Interviewer: What chemical problem does this site pose?

Designer: The target, an Xre/MbcA/ParS-like antitoxin toxin-binding domain protein from Actinomycetes, mixes exposed hydrophobic side chains with polar groups and charges. A binder must cover the former without stranding the latter. Every structure and binding outcome here comes from computation rather than experiment.

Interviewer: The target sequence is: MAYRRAITLDVREVTRRLNASLGGTLVSALAGSSDTKSSHKWAKSTGPNPRPETVKRLYFAYEQWQKVSEAEGEHTARVWFIGANPWLGYDTPVNAIREGRLPEVATAAQALVDDSFSG

The starting 89-residue minibinder is: MKKKKSKKASKKFKKKFKKILKKLLKKFKEYKKEAEKNKSKRGELDKFLLQSEDQFKELLEEYGIPPEEAEEFADEFEEKVFNVVFGKN

Predicted complex (target, then binder):
Amino acid sequence: MAYRRAITLDVREVTRRLNASLGGTLVSALAGSSDTKSSHKWAKSTGPNPRPETVKRLYFAYEQWQKVSEAEGEHTARVWFIGANPWLGYDTPVNAIREGRLPEVATAAQALVDDSFSG
Amino acid sequence: MKKKKSKKASKKFKKKFKKILKKLLKKFKEYKKEAEKNKSKRGELDKFLLQSEDQFKELLEEYGIPPEEAEEFADEFEEKVFNVVFGKN
Repeated sequence: MAYRRAITLDVREVTRRLNASLGGTLVSALAGSSDTKSSHKWAKSTGPNPRPETVKRLYFAYEQWQKVSEAEGEHTARVWFIGANPWLGYDTPVNAIREGRLPEVATAAQALVDDSFSG
Repeated sequence: MKKKKSKKASKKFKKKFKKILKKLLKKFKEYKKEAEKNKSKRGELDKFLLQSEDQFKELLEEYGIPPEEAEEFADEFEEKVFNVVFGKN
């Protein structure tokens, strides 16, 4: 499908990149209520395909990773994902994504980006 | 031959891994209790998890654990840590 080539990386590559940044345990956690097996199984070319809900969380997390890292750098993005965030009631973005609170996380990420521009 | 050598290295690593993991799980439980008392401490728990996993990966490399066996140890680490940190209370 033509529209997907511009916005879609292979889910295995997305998972691989997230694992490198956040580690497999946190990536498994943010992926939600599916099997708690290692996220590096999803990253393998021969590994199982994640469930649709898992795929959605992985792409969402990667989108927020890109947004925050483009605004503040990769080090800040890594810290942001595991930091207590007042927009999330002092929960972390990792745990909030796990709980399915995706709009709240997107708002928190946008608030960070907006603050960077306003100084 | 490689299989026999690999099994010996994995056996030595497994003993050290079990001791380290036991200590880490105790610390994770303490961090989890603190985060339950004060939600703003959740970040400290998640940070400790990330640092612990980084250190665990370094340990696997130090022992020269073959990739397939390293994956099995990583799966055990993730399962046990996940259950403590993200499991229901």

Each trial mutates the template, the best design so far. What do L50K and E71A replace?

Designer: Binder L50, in helix 2, rests against target L22, L26, R78 and I82. E71, in helix 3, touches target H40 and forms a salt bridge with K44. Predicted affinity is lower, and the variant has no reliable placement. Charge in a hydrophobic patch may be costly, as may losing the bridge.

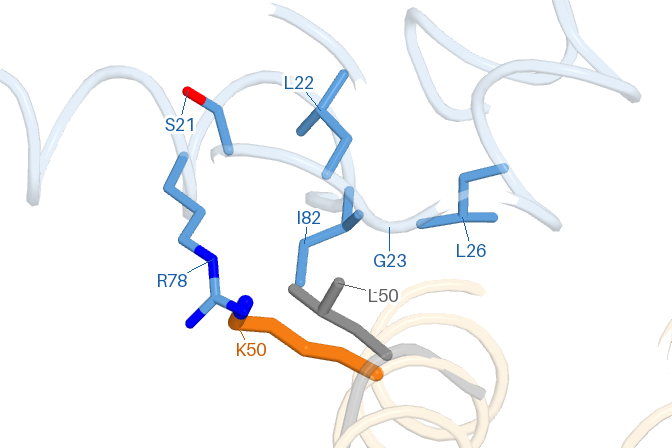
L50K overlaid on the template pose near target L22, L26, R78 and I82, with the old side chain gray, the new orange and target residues blue. Dashes in these pictures mark polar contacts in a single prediction; some don't hold up in repeat predictions, and the text doesn't count them.

Interviewer: What about S40A, R42Y, F77Q and E78D?

Designer: Binder S40 meets target Y90, R42 meets target T92 and N95, and F77 grazes target T25. E78 hydrogen-bonds to target S38 and H40. The calculation disfavors the set and leaves its pose uncertain. Aspartate may be too short for those bonds, though four changes blur the cause.

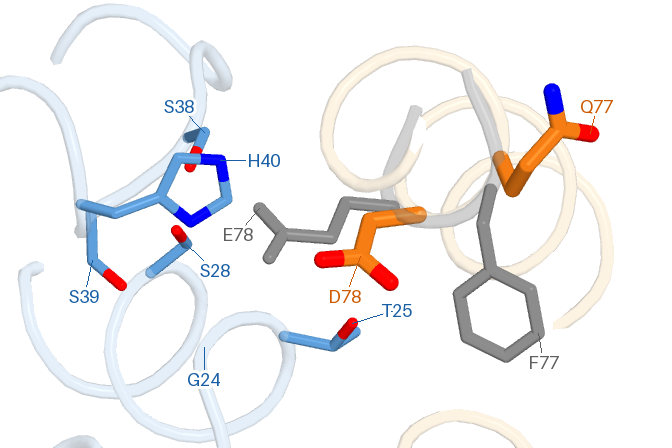
E78D and F77Q overlaid near target T25, S38 and H40.

Interviewer: And D46R with F86Y?

Designer: Binder D46 touches target I82 and hydrogen-bonds to T92, while the loop residue F86 lies against target A29 and R98. Predicted affinity is lower, without a dependable pose. Arginine cannot replace aspartate as a hydrogen-bond acceptor, which may matter.

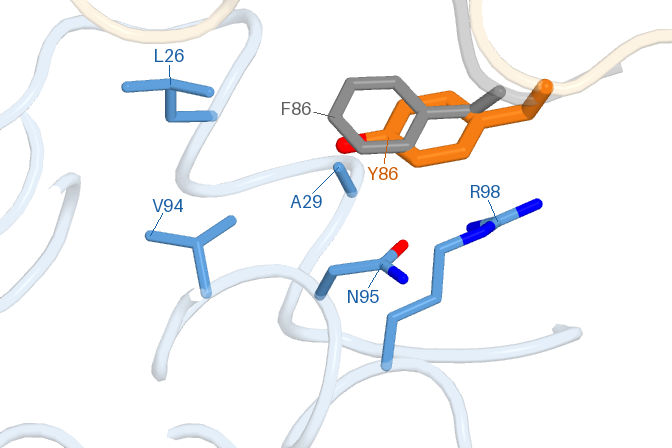
F86Y overlaid near target A29 and R98.

Interviewer: How do R42F and G43V fare?

Designer: Binder R42 lies along target T92 and N95, and G43 skims target I82, A84 and T92. This pair is disfavored by the calculation, and its docking is unclear. A ring may suit those polar neighbors poorly, or valine may crowd the approach.

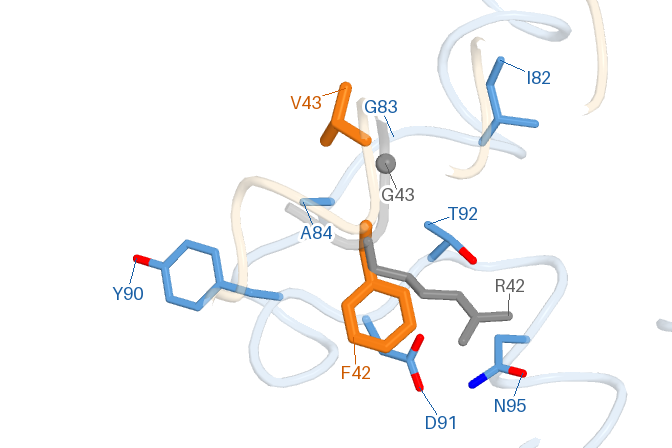
R42F and G43V overlaid near target I82, A84, T92 and N95.

Interviewer: What happens with E78R and F82A?

Designer: Binder E78 bonds to target S38 and H40, and F82 covers target S28, A29 and T36. Predicted affinity is lower. No trustworthy pose emerges, but reversing a charge and removing a ring plausibly weaken helix 3's hold.

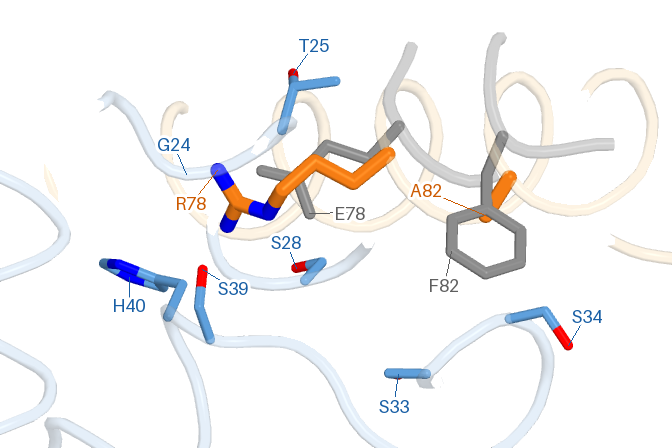
E78R and F82A near target T25, S28 and H40.

Interviewer: What about A74L and D75G?

Designer: Both binder residues brush target H40, and D75 also skims target S38 and K41. The calculation strongly favors the pair, which enters the template. L74 has no consistent contact, and G75 only grazes target H40. Binder E79 gains a salt bridge to target K41, while E71 loses its bridge and S40 leaves target Y90. Helix 3 may settle differently, but these contacts do not explain so large a gain.

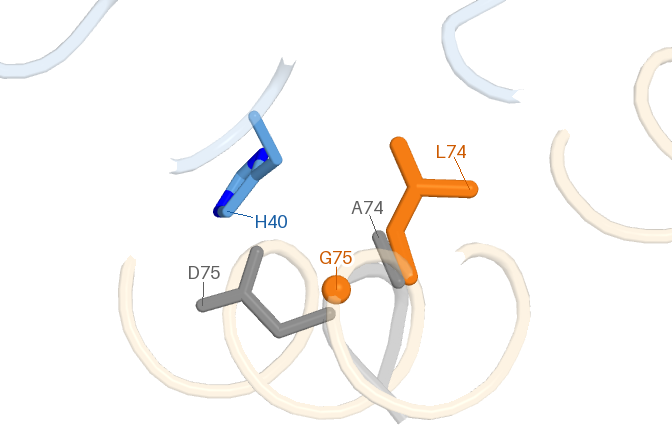
D75G and A74L near target H40, with the old binder overlaid on the new pose.

Interviewer: And G75E, E78F, E79W and V81Y?

Designer: Binder G75 is near target H40, E78 now bonds to the backbone of target G24, E79 pairs with target K41, and V81 touches target T25. Predicted affinity is much lower, with no settled pose. Three bulky rings probably fit this polar surface badly.

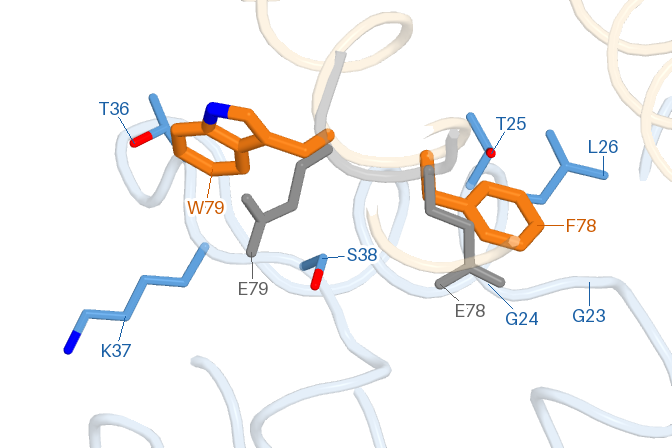
E78F and E79W overlaid near target G24, T25 and K37.

Interviewer: What do K39M and L49F do?

Designer: Binder K39 forms a salt bridge with target D91, close to the like-charged R101. L49 contacts target T25 and L26. The pair is strongly disfavored by the calculation and cannot be placed reliably. Phenylalanine may be too large here, though methionine's effect is not separated.

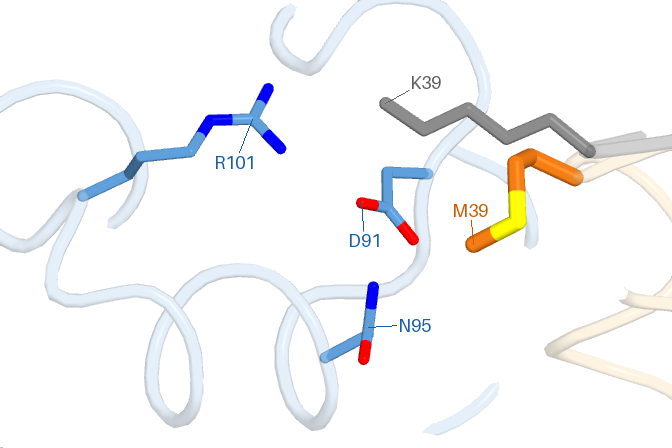
K39M overlaid near target D91 and R101.

Interviewer: How about R42G and F82I?

Designer: Binder R42 meets target T92 and N95, and F82 spans target S28, A29, D35 and T36. Predicted affinity is far lower. I82 retains most of the ring's contacts, whereas G42 has no lasting ones. Glycine may both empty that spot and loosen helix 2.

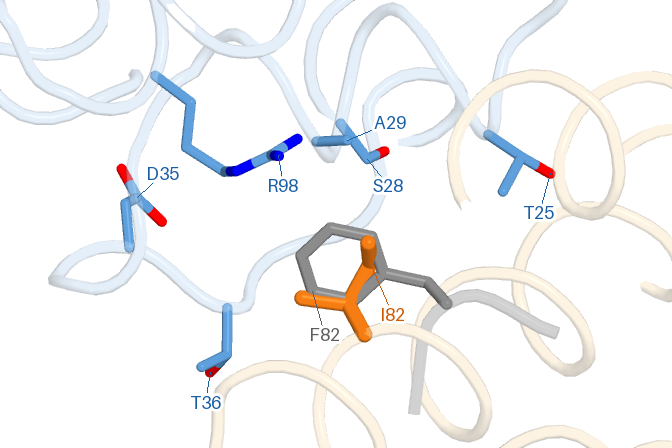
F82I near target S28, A29, D35 and T36.

Interviewer: What comes of Y31L, G43S, L49S and F82L?

Designer: Binder Y31, in helix 1, has no regular target contact. G43 skims target I82 and T92, L49 touches target T25 and L26, and F82 covers the patch around target S28. The calculation favors this set, so all four are kept. S43 reaches target G83 and A84, S49 keeps target L26, L82 meets target S28 and T36, and L31 stays uninvolved. Binder E78 regains its bond to target S38. Smaller side chains at 49 and 82 may let the helices seat better.

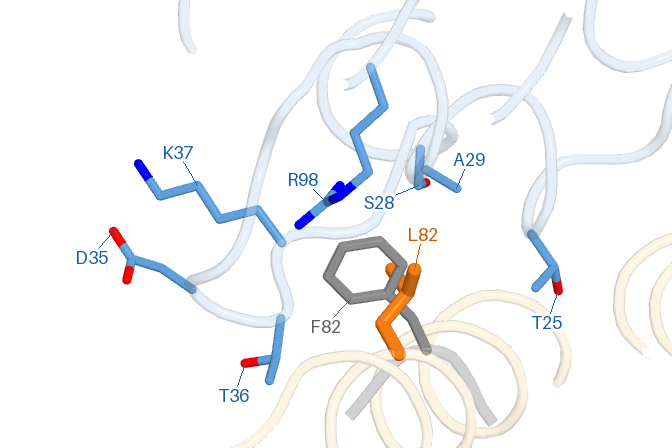
F82L near target S28, A29 and T36.

Interviewer: And L50F with E78K?

Designer: Binder L50 sits against target L22, L26 and R78, and E78 bonds to target S38 and H40. Predicted affinity is much lower. Both replacements keep their neighbors, but K78 makes neither hydrogen bond. Binder E79 loses its salt bridge as E71 regains one. The missing hydrogen bonds are a likely cost: touching the same residues need not preserve the chemistry.

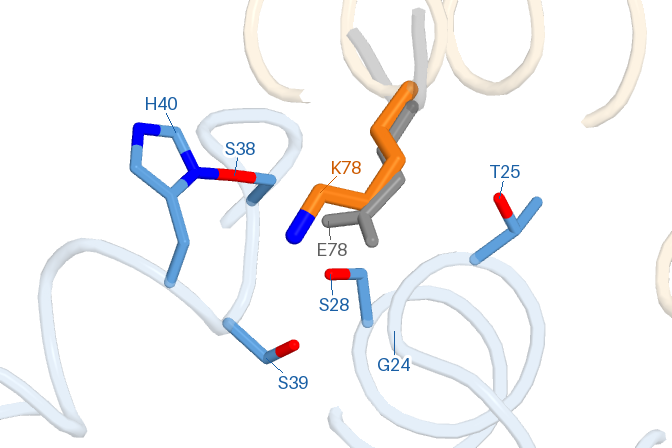
E78K near target T25, S38 and H40.

Interviewer: What about F77H and E78F?

Designer: Binder F77 has only marginal contact with target T25, while E78 holds target S38 and H40. The calculation strongly disfavors them and yields no credible pose. Phenylalanine cannot make glutamate's hydrogen bonds, and histidine might disturb the binder's own packing.

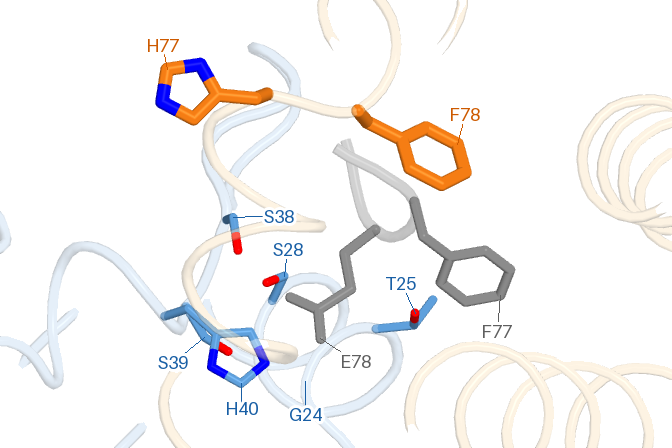
E78F and F77H overlaid near target T25, S38 and H40.

Interviewer: How do K39V and V85A fare?

Designer: In this template, binder K39 merely brushes target G89 and Y90, and V85 has no persistent target contact. Predicted affinity is higher, and both are carried forward. V39 rests against target D91, while A85 stays clear. A compact side chain may fit this edge better, though either mutation could be responsible.

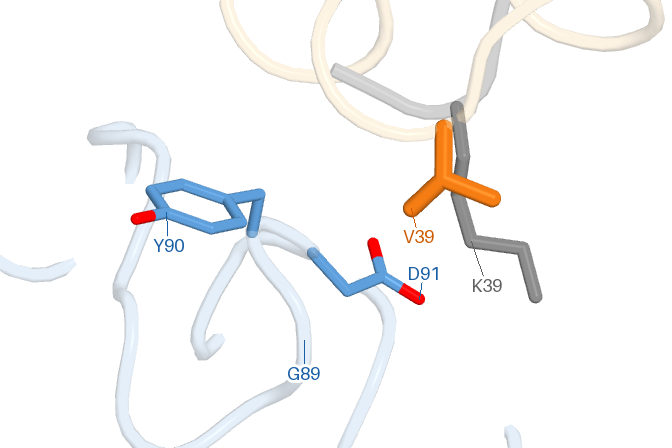
K39V near target G89, Y90 and D91.

Interviewer: What about V39K, S43G, D54E and L82F?

Designer: Binder V39 touches target D91, S43 meets target G83 and A84, D54 forms a salt bridge with target R78, and L82 covers target S28 and A29. The set is disfavored by the calculation. K39 bridges to target D91 and E99 but approaches R101, and F82 keeps leucine's contacts. G43 and E54 only graze the target, and binder E78 loses its bond to target H40. The new bridges apparently do not repay the losses.

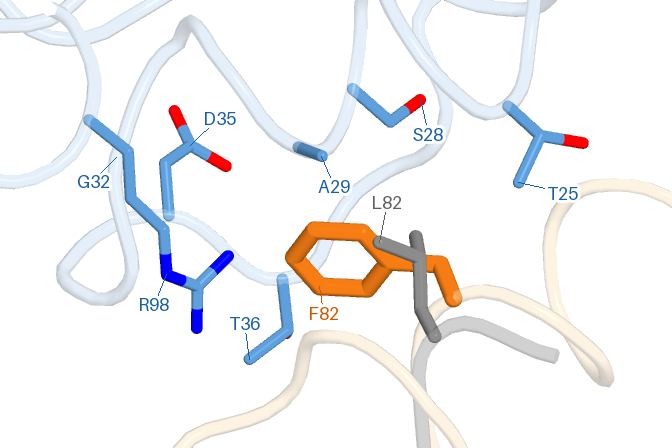
L82F near target S28, A29 and T36.

Interviewer: And D46L with E71F?

Designer: Binder D46 touches target L26 and I82 and bonds to T92, while E71 pairs with target K44. Predicted affinity is lower. L46 adds target V94, and F71 lies against target H40 and K44, but the hydrogen bond and salt bridge disappear. Binder R42 shifts from target T92 toward D91 and E99. Extra hydrophobic contact seems a poor trade for those polar links.

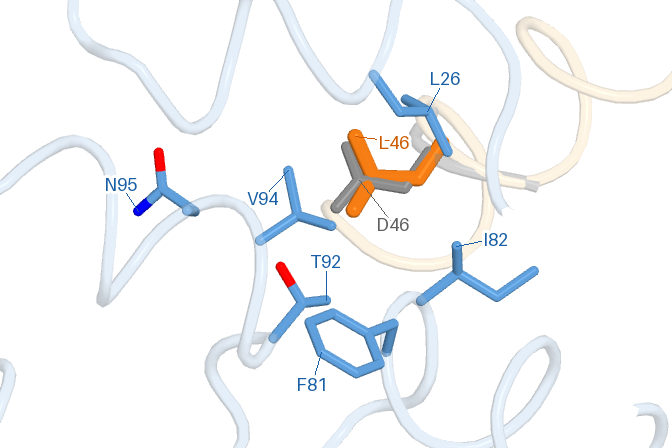
D46L near target L26, I82, T92 and V94.

Interviewer: What do R42M, K47R, E78L and F86L do?

Designer: Binder R42 meets target T92 and N95, K47 touches target I82, and E78 bonds to target S38 and H40. F86 covers target L26 and A29, with a backbone hydrogen bond to R98. The calculation strongly disfavors this variant, whose placement is unresolved. Losing polar groups at 42 and 78 is a plausible cause.

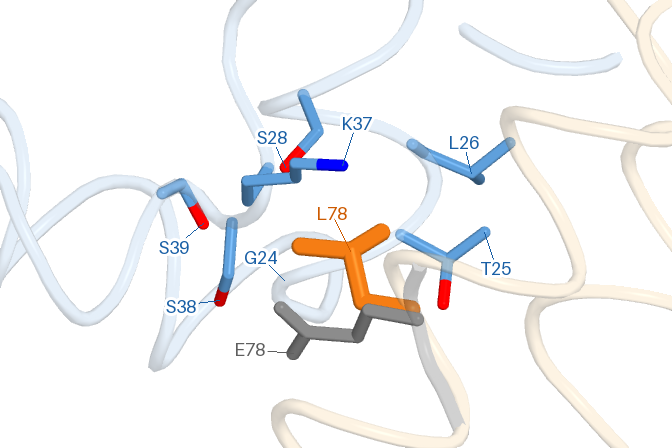
E78L overlaid near target G24, T25 and S38.

Interviewer: And R42E with F77L?

Designer: Binder R42 lies beside target T92 and N95, and F77 skims target T25. Predicted affinity is far lower, with no firm pose. Glutamate may be repelled by nearby target D91, although leucine could also contribute.

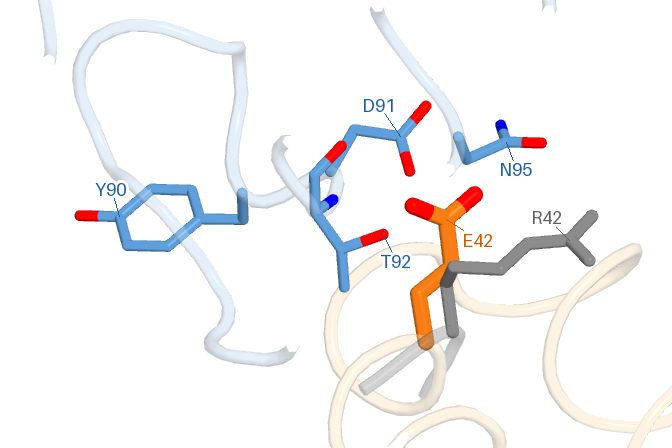
R42E overlaid near target D91, T92 and N95.

Interviewer: Which design comes out best?

Designer: The one carrying Y31L, K39V, G43S, L49S, A74L, D75G, F82L and V85A. Its predicted affinity is much higher than at the start, and its modelled interface is confident.

Its sequence is: MKKKKSKKASKKFKKKFKKILKKLLKKFKELKKEAEKNVSKRSELDKFSLQSEDQFKELLEEYGIPPEEAEEFLGEFEEKVLNVAFGKN

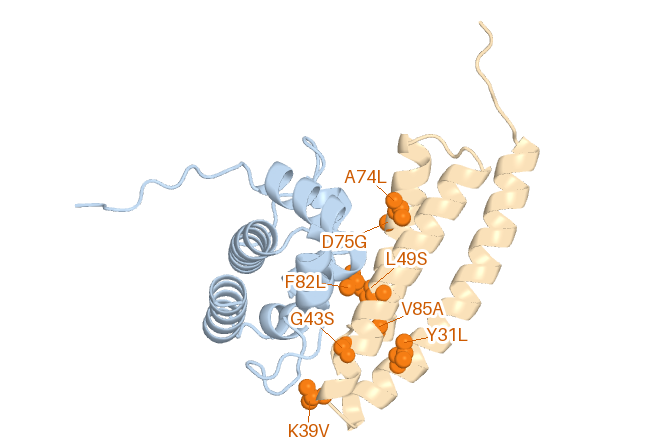
The final complex, with the target pale blue, the binder pale orange and side chains differing from the start as orange spheres.

Interviewer: So what does this target want?

Designer: Mutations always come in groups, so single-position preferences are inferences. On binder helix 2, the predictions favor leucine at 50 against target L22, surrounded by polar anchors: R42 beside target T92 and N95, D46 bonding to target T92, and D54 pairing with target R78. E53, never varied, bonds to target G24 and T25. Compact side chains suit 39, 43 and 49.

On helix 3, they favor E78 bonding to target S38 and H40, E71 pairing with target K44, and L74 with G75 near target H40. Binder L82 and the loop's F86 supply hydrophobic cover around target A29. The predictions argue against reversing the anchors' charges, changing their reach, or trading their hydrogen bonds for hydrophobic bulk.